User: The target is the molybdopterin synthase sulfur carrier subunit from Neoptera.

Target sequence: MADISAVEIQVLFFAKARELCGKKESQLLIPSATSYDNLLDEIVQKFSLEPIRDNLILAINEEYATSESEVHLKEGDQVAVIPPLSGG

Starting nanobody, numbered sequentially along the chain: QVQLVESGGGLVQAGGSLRLSCAASGITLINYYVGWYRQAPGKERELVAGIFVFRGPTYYADSVKGRFTISRDNAKNTVYLQMNSLKPEDTAVYYCAATDTTDVSNRYWGQGTQVTVSS

Predicted structure:
């Protein structure tokens, strides 16, 4: 019986997000079905990104969720943490 | 040393309730995902409920939805499983496990507590 309640994803950090958390990437265990806002909040808190929280955009497997209520994640999915282009 | 200790198991009649506790020492559960798993004789261990302790998102297996509730008490470093409307099919050894959400190789298991539901 497969455990699909939580999946391990790869979180990729760019620009200011990478600078603040000090990492290019990390793994993260997350519910396989969650909201976009919950996913963002978990990432912000786990990686100390509160200073730029309102400016972050997530791309899941290189695609944005534009007006999301539910996000479905699989083991090994990639979530990019992208601050807007502001020069730093 | 990290230790998870389950308690609250026992024998109960069908339709009854039990509350399991998973108390942790050596780690602070707020930083962890805690799951309750069960294993009946001859079956694989299955996740029945889980909680991301910091924010509280929960998951329930379909077989227990509406009957089981996972919760936490961060001051006591403890996670609970309230099991209502118990059925003989719920008979199993119940284990808690704590997993670091940023390093899943860092997972700790308790020794388990027996739950037996008689008809």
């Amino acid at each position: 019986m497969a455990d699909i309640s939580a999946v391990e994803i790869q979180v990729l950090f760019f620009a200011k997000a990478r600078e603040l958390c000090g990492k290019k990437e990390s793994q993260l265990l997350i519910p396989s079905a969650t909201s976009y806002d919950n996913l963002l909040d978990e990432i912000v808190q786990k990686f100390s990104l509160e200073p730029i929280r309102d400016n972050l955009i997530l791309a899941i497997n290189e695609e944005y969720a534009t007006s999301e209520s539910e996000v479905h994640l699989k083991e090994g999915d990639q979530v990019a943490v992208i601050p807007p282009l502001s020069g730093g | 040393q990290v230790q998870l200790v389950e308690s609250g198991g026992g024998l109960v009649q069908a339709g009854g309730s039990l509350r399991l506790s998973c108390a942790a020492s050596g780690i602070t559960l707020i930083n962890y995902y805690v799951g309750w798993y069960r294993q009946a004789p001859g079956k694989e261990r299955e996740l029945v409920a889980g909680i991301f302790v910091f924010r509280g998102p929960t998951y329930y297996a379909d077989s227990v939805k509406g009957r089981f509730t996972i919760s936490r008490d961060n001051a006591k470093n403890t996670v609970y499983l309230q099991m209502n409307s118990l059925k003989p099919e719920d008979t199993a050894v119940y284990y808690c496990a704590a997993t670091d959400t940023t390093d899943v190789s860092n997972r700790y298991w308790g020794q388990g507590t027996q739950v037996t539901v008689s008809s």

Reply: All structures and binding effects discussed here come from computational prediction, and none is measured.

User: What does the binder mutation T101I do?

Reply: The predicted effect is negative. T101, in CDR3, rests against target L29 and shares a backbone hydrogen bond with it. Isoleucine keeps both and reaches target L28 and K46, while binder N31 also meets K46. The added contacts don't explain the decline, and the starting design remains the current lead.

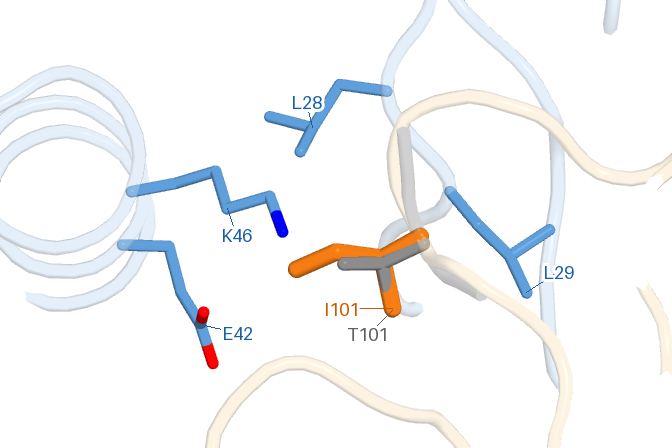
T101I near target L28, L29 and K46, with the old side chain gray, the new one orange and target residues blue. In every panel, a dashed line is a polar contact in that particular model; the text follows the consensus of the predictions, so the two can differ.

User: What about R55N/T99D?

Reply: This pair is expected to hurt. R55, in CDR2, lies against target E42, whereas T99, in CDR3, has no steady contact. The variant cannot be placed reliably on the target, and neither mutation can be singled out as the cause.

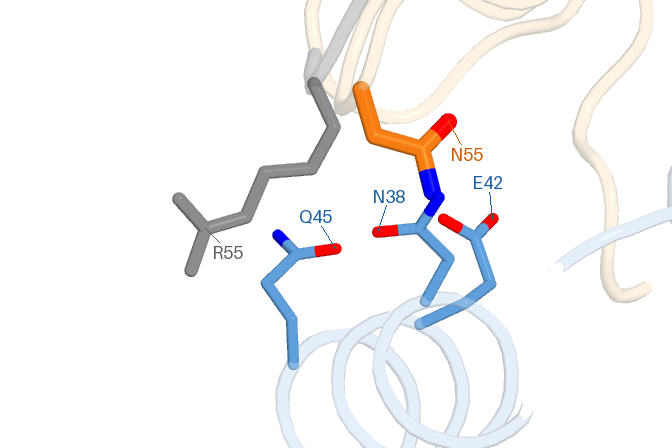
R55N with target N38, E42 and Q45.

User: How does Y59L/V104P fare?

Reply: Predicted affinity increases, making this the current lead. In CDR2, Y59 touches target S5, and leucine extends that to I4 and A6, perhaps fitting the N-terminal stretch more snugly. In CDR3, proline keeps the valine's contact with target E8 but gives up L29. Binder D62 also comes near the like-charged target D3. Either mutation, or both, could account for the gain.

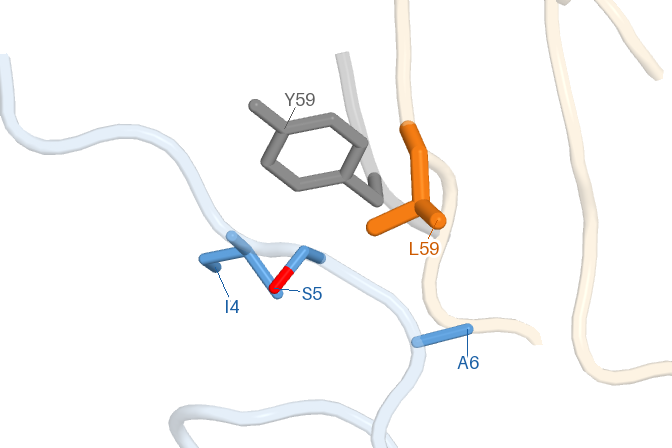
Y59L with target I4, S5 and A6.

User: What happens with F52A?

Reply: It is a far poorer predicted binder. The ring of F52, in CDR2, covers target A6, L29, I30 and P31. With alanine, no dependable binding arrangement emerges, presumably because a methyl group cannot cover that hydrophobic patch.

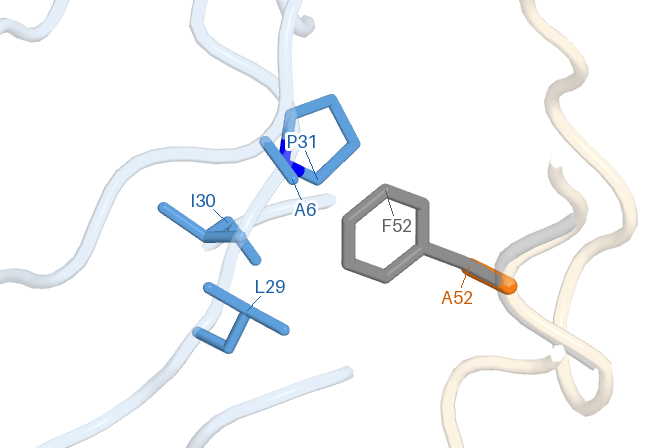
F52A laid onto the earlier design's pose, with target A6, L29, I30 and P31.

User: And P57A?

Reply: It outperforms the current lead in silico and takes its place. Proline and alanine at this CDR2 position both touch target P31, so the contacts don't explain the gain. Removing proline's backbone constraint may let the loop settle more comfortably.

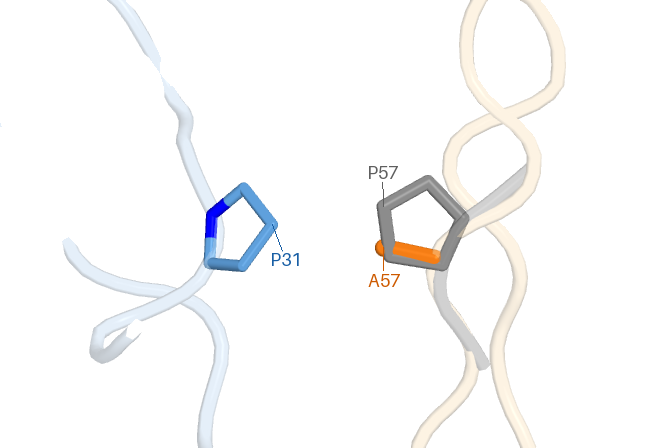
P57A with target P31.

User: What is predicted for F52L/T102S?

Reply: Predicted affinity decreases sharply. In the current lead, F52 covers the target's hydrophobic patch, and T102, in CDR3, sits against target K46 and F47. Both replacements are smaller, and the complex becomes too uncertain to read contacts from. This round cannot separate their effects.

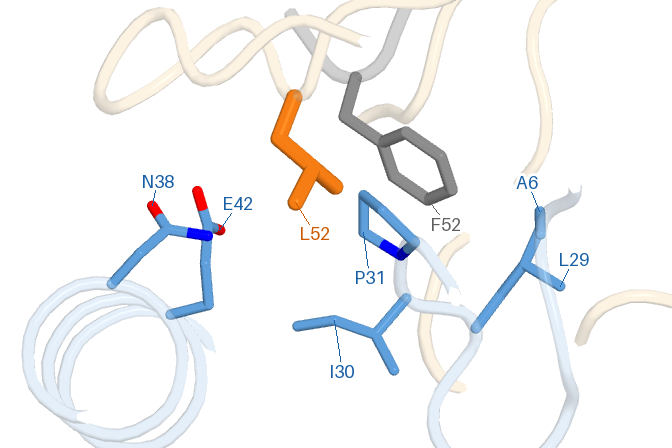
F52L with target A6, L29, I30 and P31.

User: How about T102L?

Reply: It underperforms in silico. Leucine touches target K46 and F47 just as threonine does, so no lost contact accounts for the result. The site may prefer threonine's compact shape or its hydroxyl to a longer hydrocarbon.

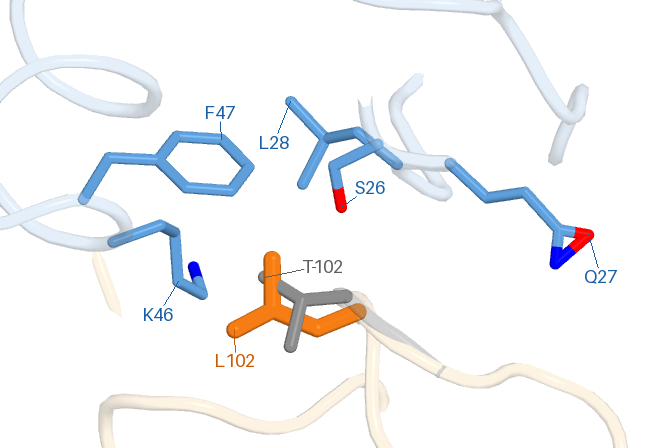
T102L with target L28, K46 and F47.

User: What does F54Y/L59K do?

Reply: The pair is a poorer predicted binder. F54, in CDR2, lies along target D41, E42 and Q45 on a helix, and tyrosine keeps only E42 and Q45. Lysine at 59 leaves target S5 and A6 for D3 and I4, while binder R55 shifts from target E42 to N38. With both sites disturbed, this round alone cannot assign the cause.

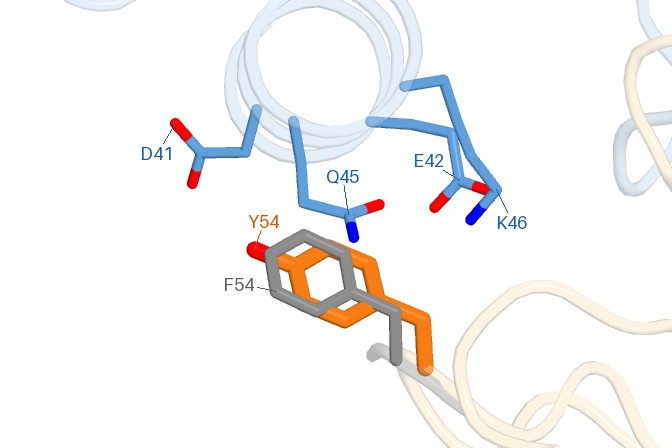
F54Y with target D41, E42, Q45 and K46.

User: And F54Y by itself?

Reply: The predicted effect is neutral, so the current lead keeps F54. Tyrosine meets target D41, E42 and Q45 as phenylalanine does, and its hydroxyl brings no evident benefit. That points to L59K, alone or in combination, as the source of the previous round's decline.

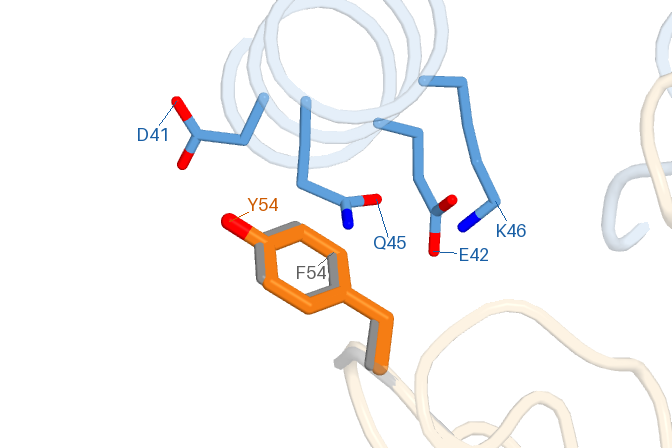
F54Y as a single mutation, with target D41, E42, Q45 and K46.

User: What comes of T102F?

Reply: It is expected to hurt badly. Threonine fits against target K46 and F47, but with phenylalanine the model finds no convincing placement for the nanobody. Taken with T102L, this suggests limited room, with the bulkier side chain costing more.

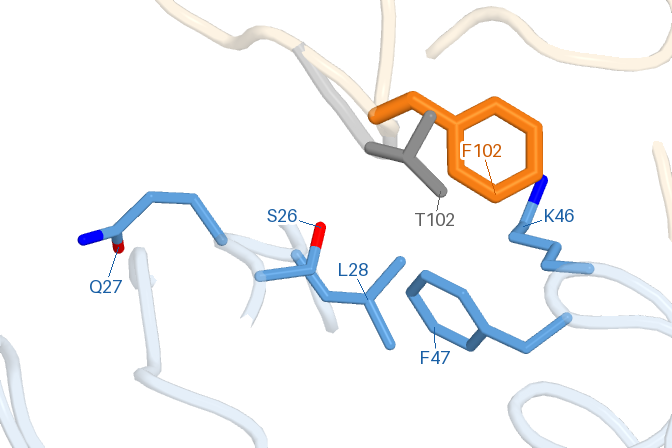
T102F with target L28, K46 and F47.

User: How does Y33E compare?

Reply: Predicted affinity decreases. Y33, in CDR1, leans on target L29. Glutamate still reaches that residue, but a charged carboxylate is probably a worse partner for leucine than an aromatic ring. Binder L59 also loses touch with target A6.

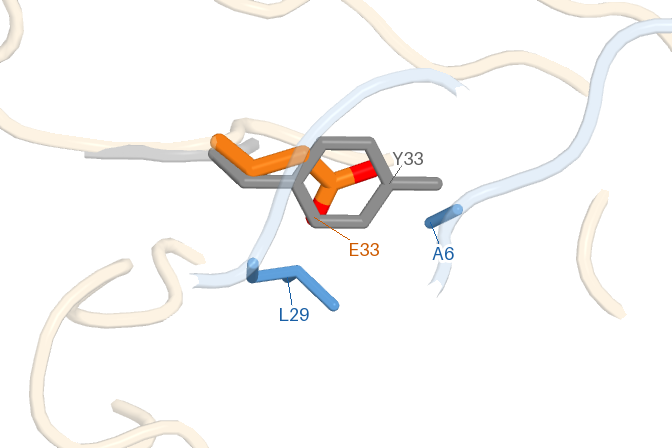
Y33E with target A6 and L29.

User: What about L59W?

Reply: The predicted effect is strongly negative. Leucine sits against target S5 and A6, whereas tryptophan touches D3, I4 and S5 and misses A6. Binder K65 gains a contact with target D3. The large indole may be unable to tuck in beside A6, and contacts nearer the chain's end apparently don't compensate.

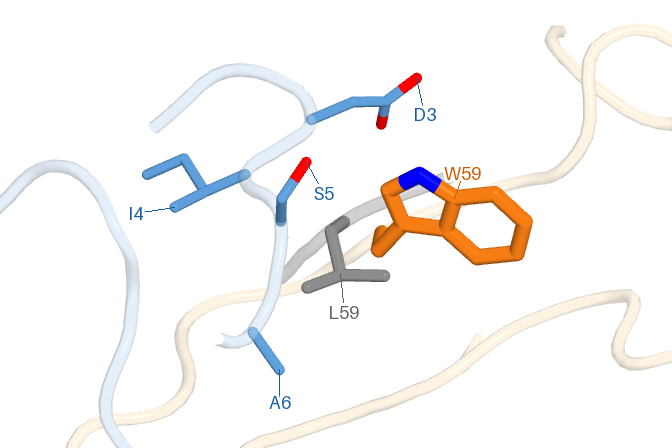
L59W with target D3, I4, S5 and A6.

User: What does F52L do alone?

Reply: It underperforms by a wide margin in silico. Phenylalanine's contacts with target A6, L29, I30 and P31 give way to an unreliable complex, so F52L is damaging even without T102S. Hydrophobicity alone seems insufficient here, and the patch probably needs a broad, flat ring.

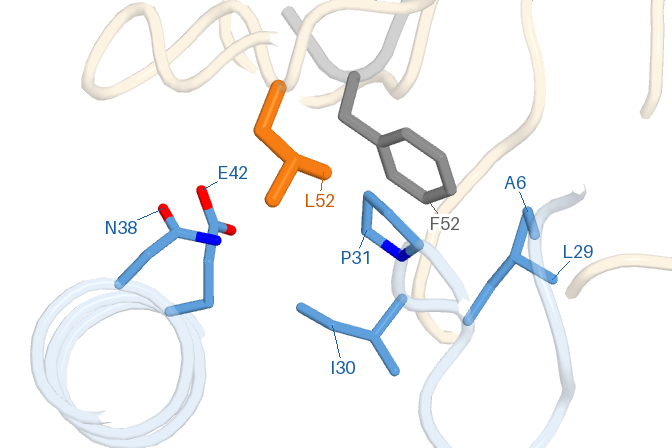
F52L as a single mutation, with target A6, L29, I30 and P31.

User: And R55Q?

Reply: It is a better predicted binder and becomes the current lead. By this stage, R55 hydrogen-bonds to target N38, forms a salt bridge with D41 and lies against E42. Glutamine gives up the salt bridge, but nestles against N38 and hydrogen-bonds to its side chain, its backbone and E42. Binder F54 loses its contact with target D41. A well-placed amide, able to both donate and accept hydrogen bonds, seems to suit this helix better than a positive charge.

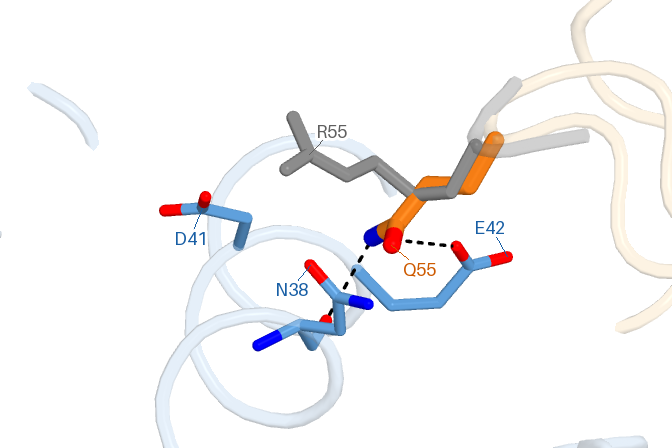
R55Q with target N38, D41 and E42.

User: What is the outcome of L59R/P104I?

Reply: Predicted affinity falls steeply. Arginine trades target S5 and A6 for D3, and isoleucine keeps target E8 while exchanging Q27 for L29. Binder Q55 loses its hydrogen bonds to target N38, instead touching P31 and bonding to T34, and binder F54 regains target D41. The interface appears to shift. The loss of A6 echoes L59K and L59W, though neither mutation is isolated here.

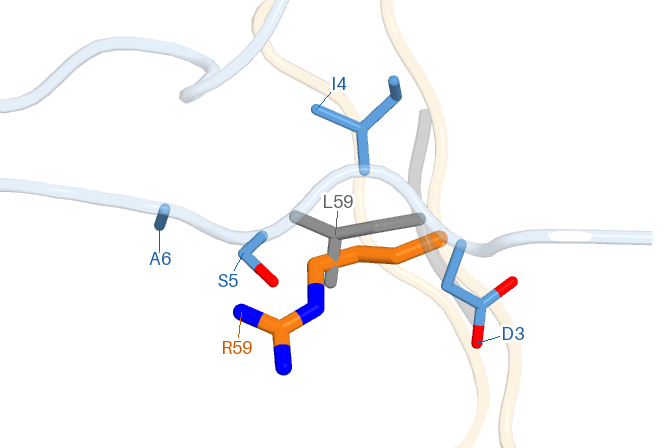
L59R with target D3, I4, S5 and A6.

User: How does F52W/P104S do?

Reply: Predicted affinity is about unchanged, so the current lead stays. Tryptophan keeps target A6, I30 and P31, and replaces packing against L29 with a hydrogen bond to its backbone. Serine hydrogen-bonds to target E8, where proline touches E8 and Q27. Binder F54 regains target D41, and binder Q55 now touches target E42 without hydrogen-bonding to it. The result fits an aromatic preference at 52, although the mutations could be offsetting each other.

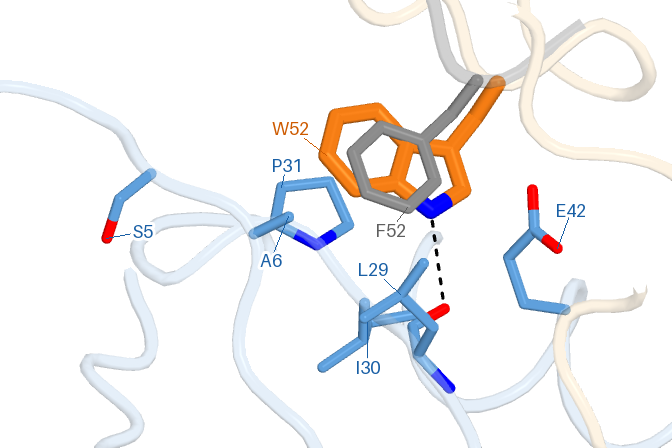
F52W with target A6, L29, I30 and P31.

User: What about Q55H?

Reply: This mutation is expected to hurt. Histidine still rests against target N38 and bonds to its backbone, but loses glutamine's hydrogen bonds to the N38 and E42 side chains. Elsewhere, binder F54 touches target D41 and binder T101 hydrogen-bonds to target K46. The rigid ring probably cannot position its polar atoms as well as the flexible amide.

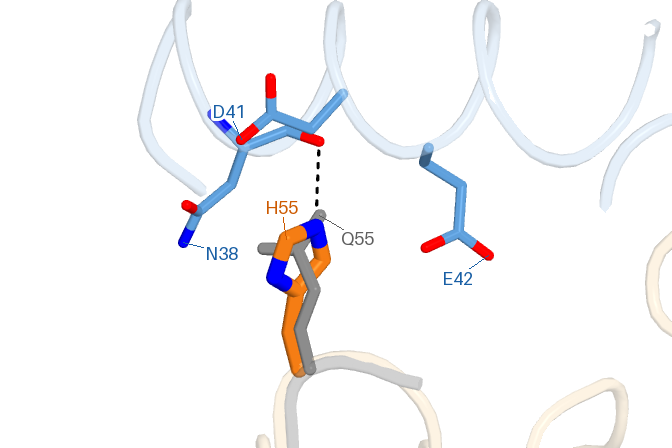
Q55H with target N38, D41 and E42.

User: Which design comes out best overall?

Reply: The design carrying R55Q/P57A/Y59L/V104P is the best. It is a far better predicted binder than the starting nanobody, and its interface is modelled with confidence.

Final sequence: QVQLVESGGGLVQAGGSLRLSCAASGITLINYYVGWYRQAPGKERELVAGIFVFQGATLYADSVKGRFTISRDNAKNTVYLQMNSLKPEDTAVYYCAATDTTDPSNRYWGQGTQVTVSS

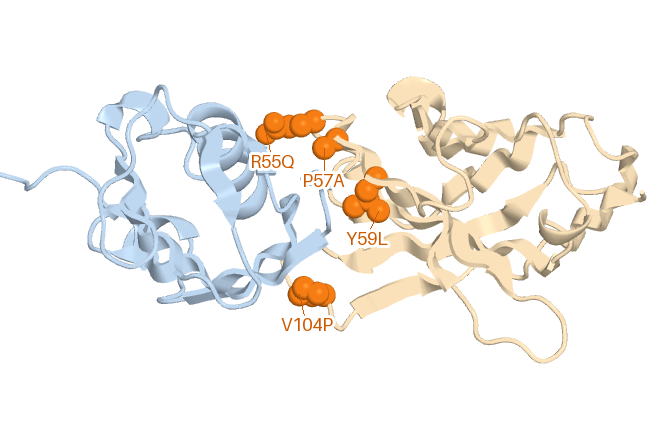
The whole final complex, with the target pale blue, the binder pale orange and side chains that differ from the start as orange spheres.

User: What does this target want from a binder?

Reply: The predictions favor an aromatic ring at binder position 52, covering target A6, L29, I30 and P31. Around it, they favor tyrosine over glutamate at 33, against target L29, and threonine at 101, whose backbone pairs with that same residue.

Along the target's helix, they favor glutamine at 55 for hydrogen bonds to N38 and E42, phenylalanine or tyrosine at 54 against E42 and Q45, and a compact threonine at 102 beside K46 and F47. Alanine is preferred to proline at 57. Leucine at 59, against target S5 and A6, and proline at 104, against target E8 and Q27, are favored as a pair. The final model also has binder N31 hydrogen-bonding to target Q45 and binder K65 forming a salt bridge with target D3, though no round tests either.

The predictions argue against smaller, nonaromatic side chains at 52, larger hydrophobic ones at 101 or 102, histidine at 55, and tryptophan or, less certainly, positive charges at 59. On this surface, a close fit and well-placed hydrogen bonds appear to matter more than added bulk.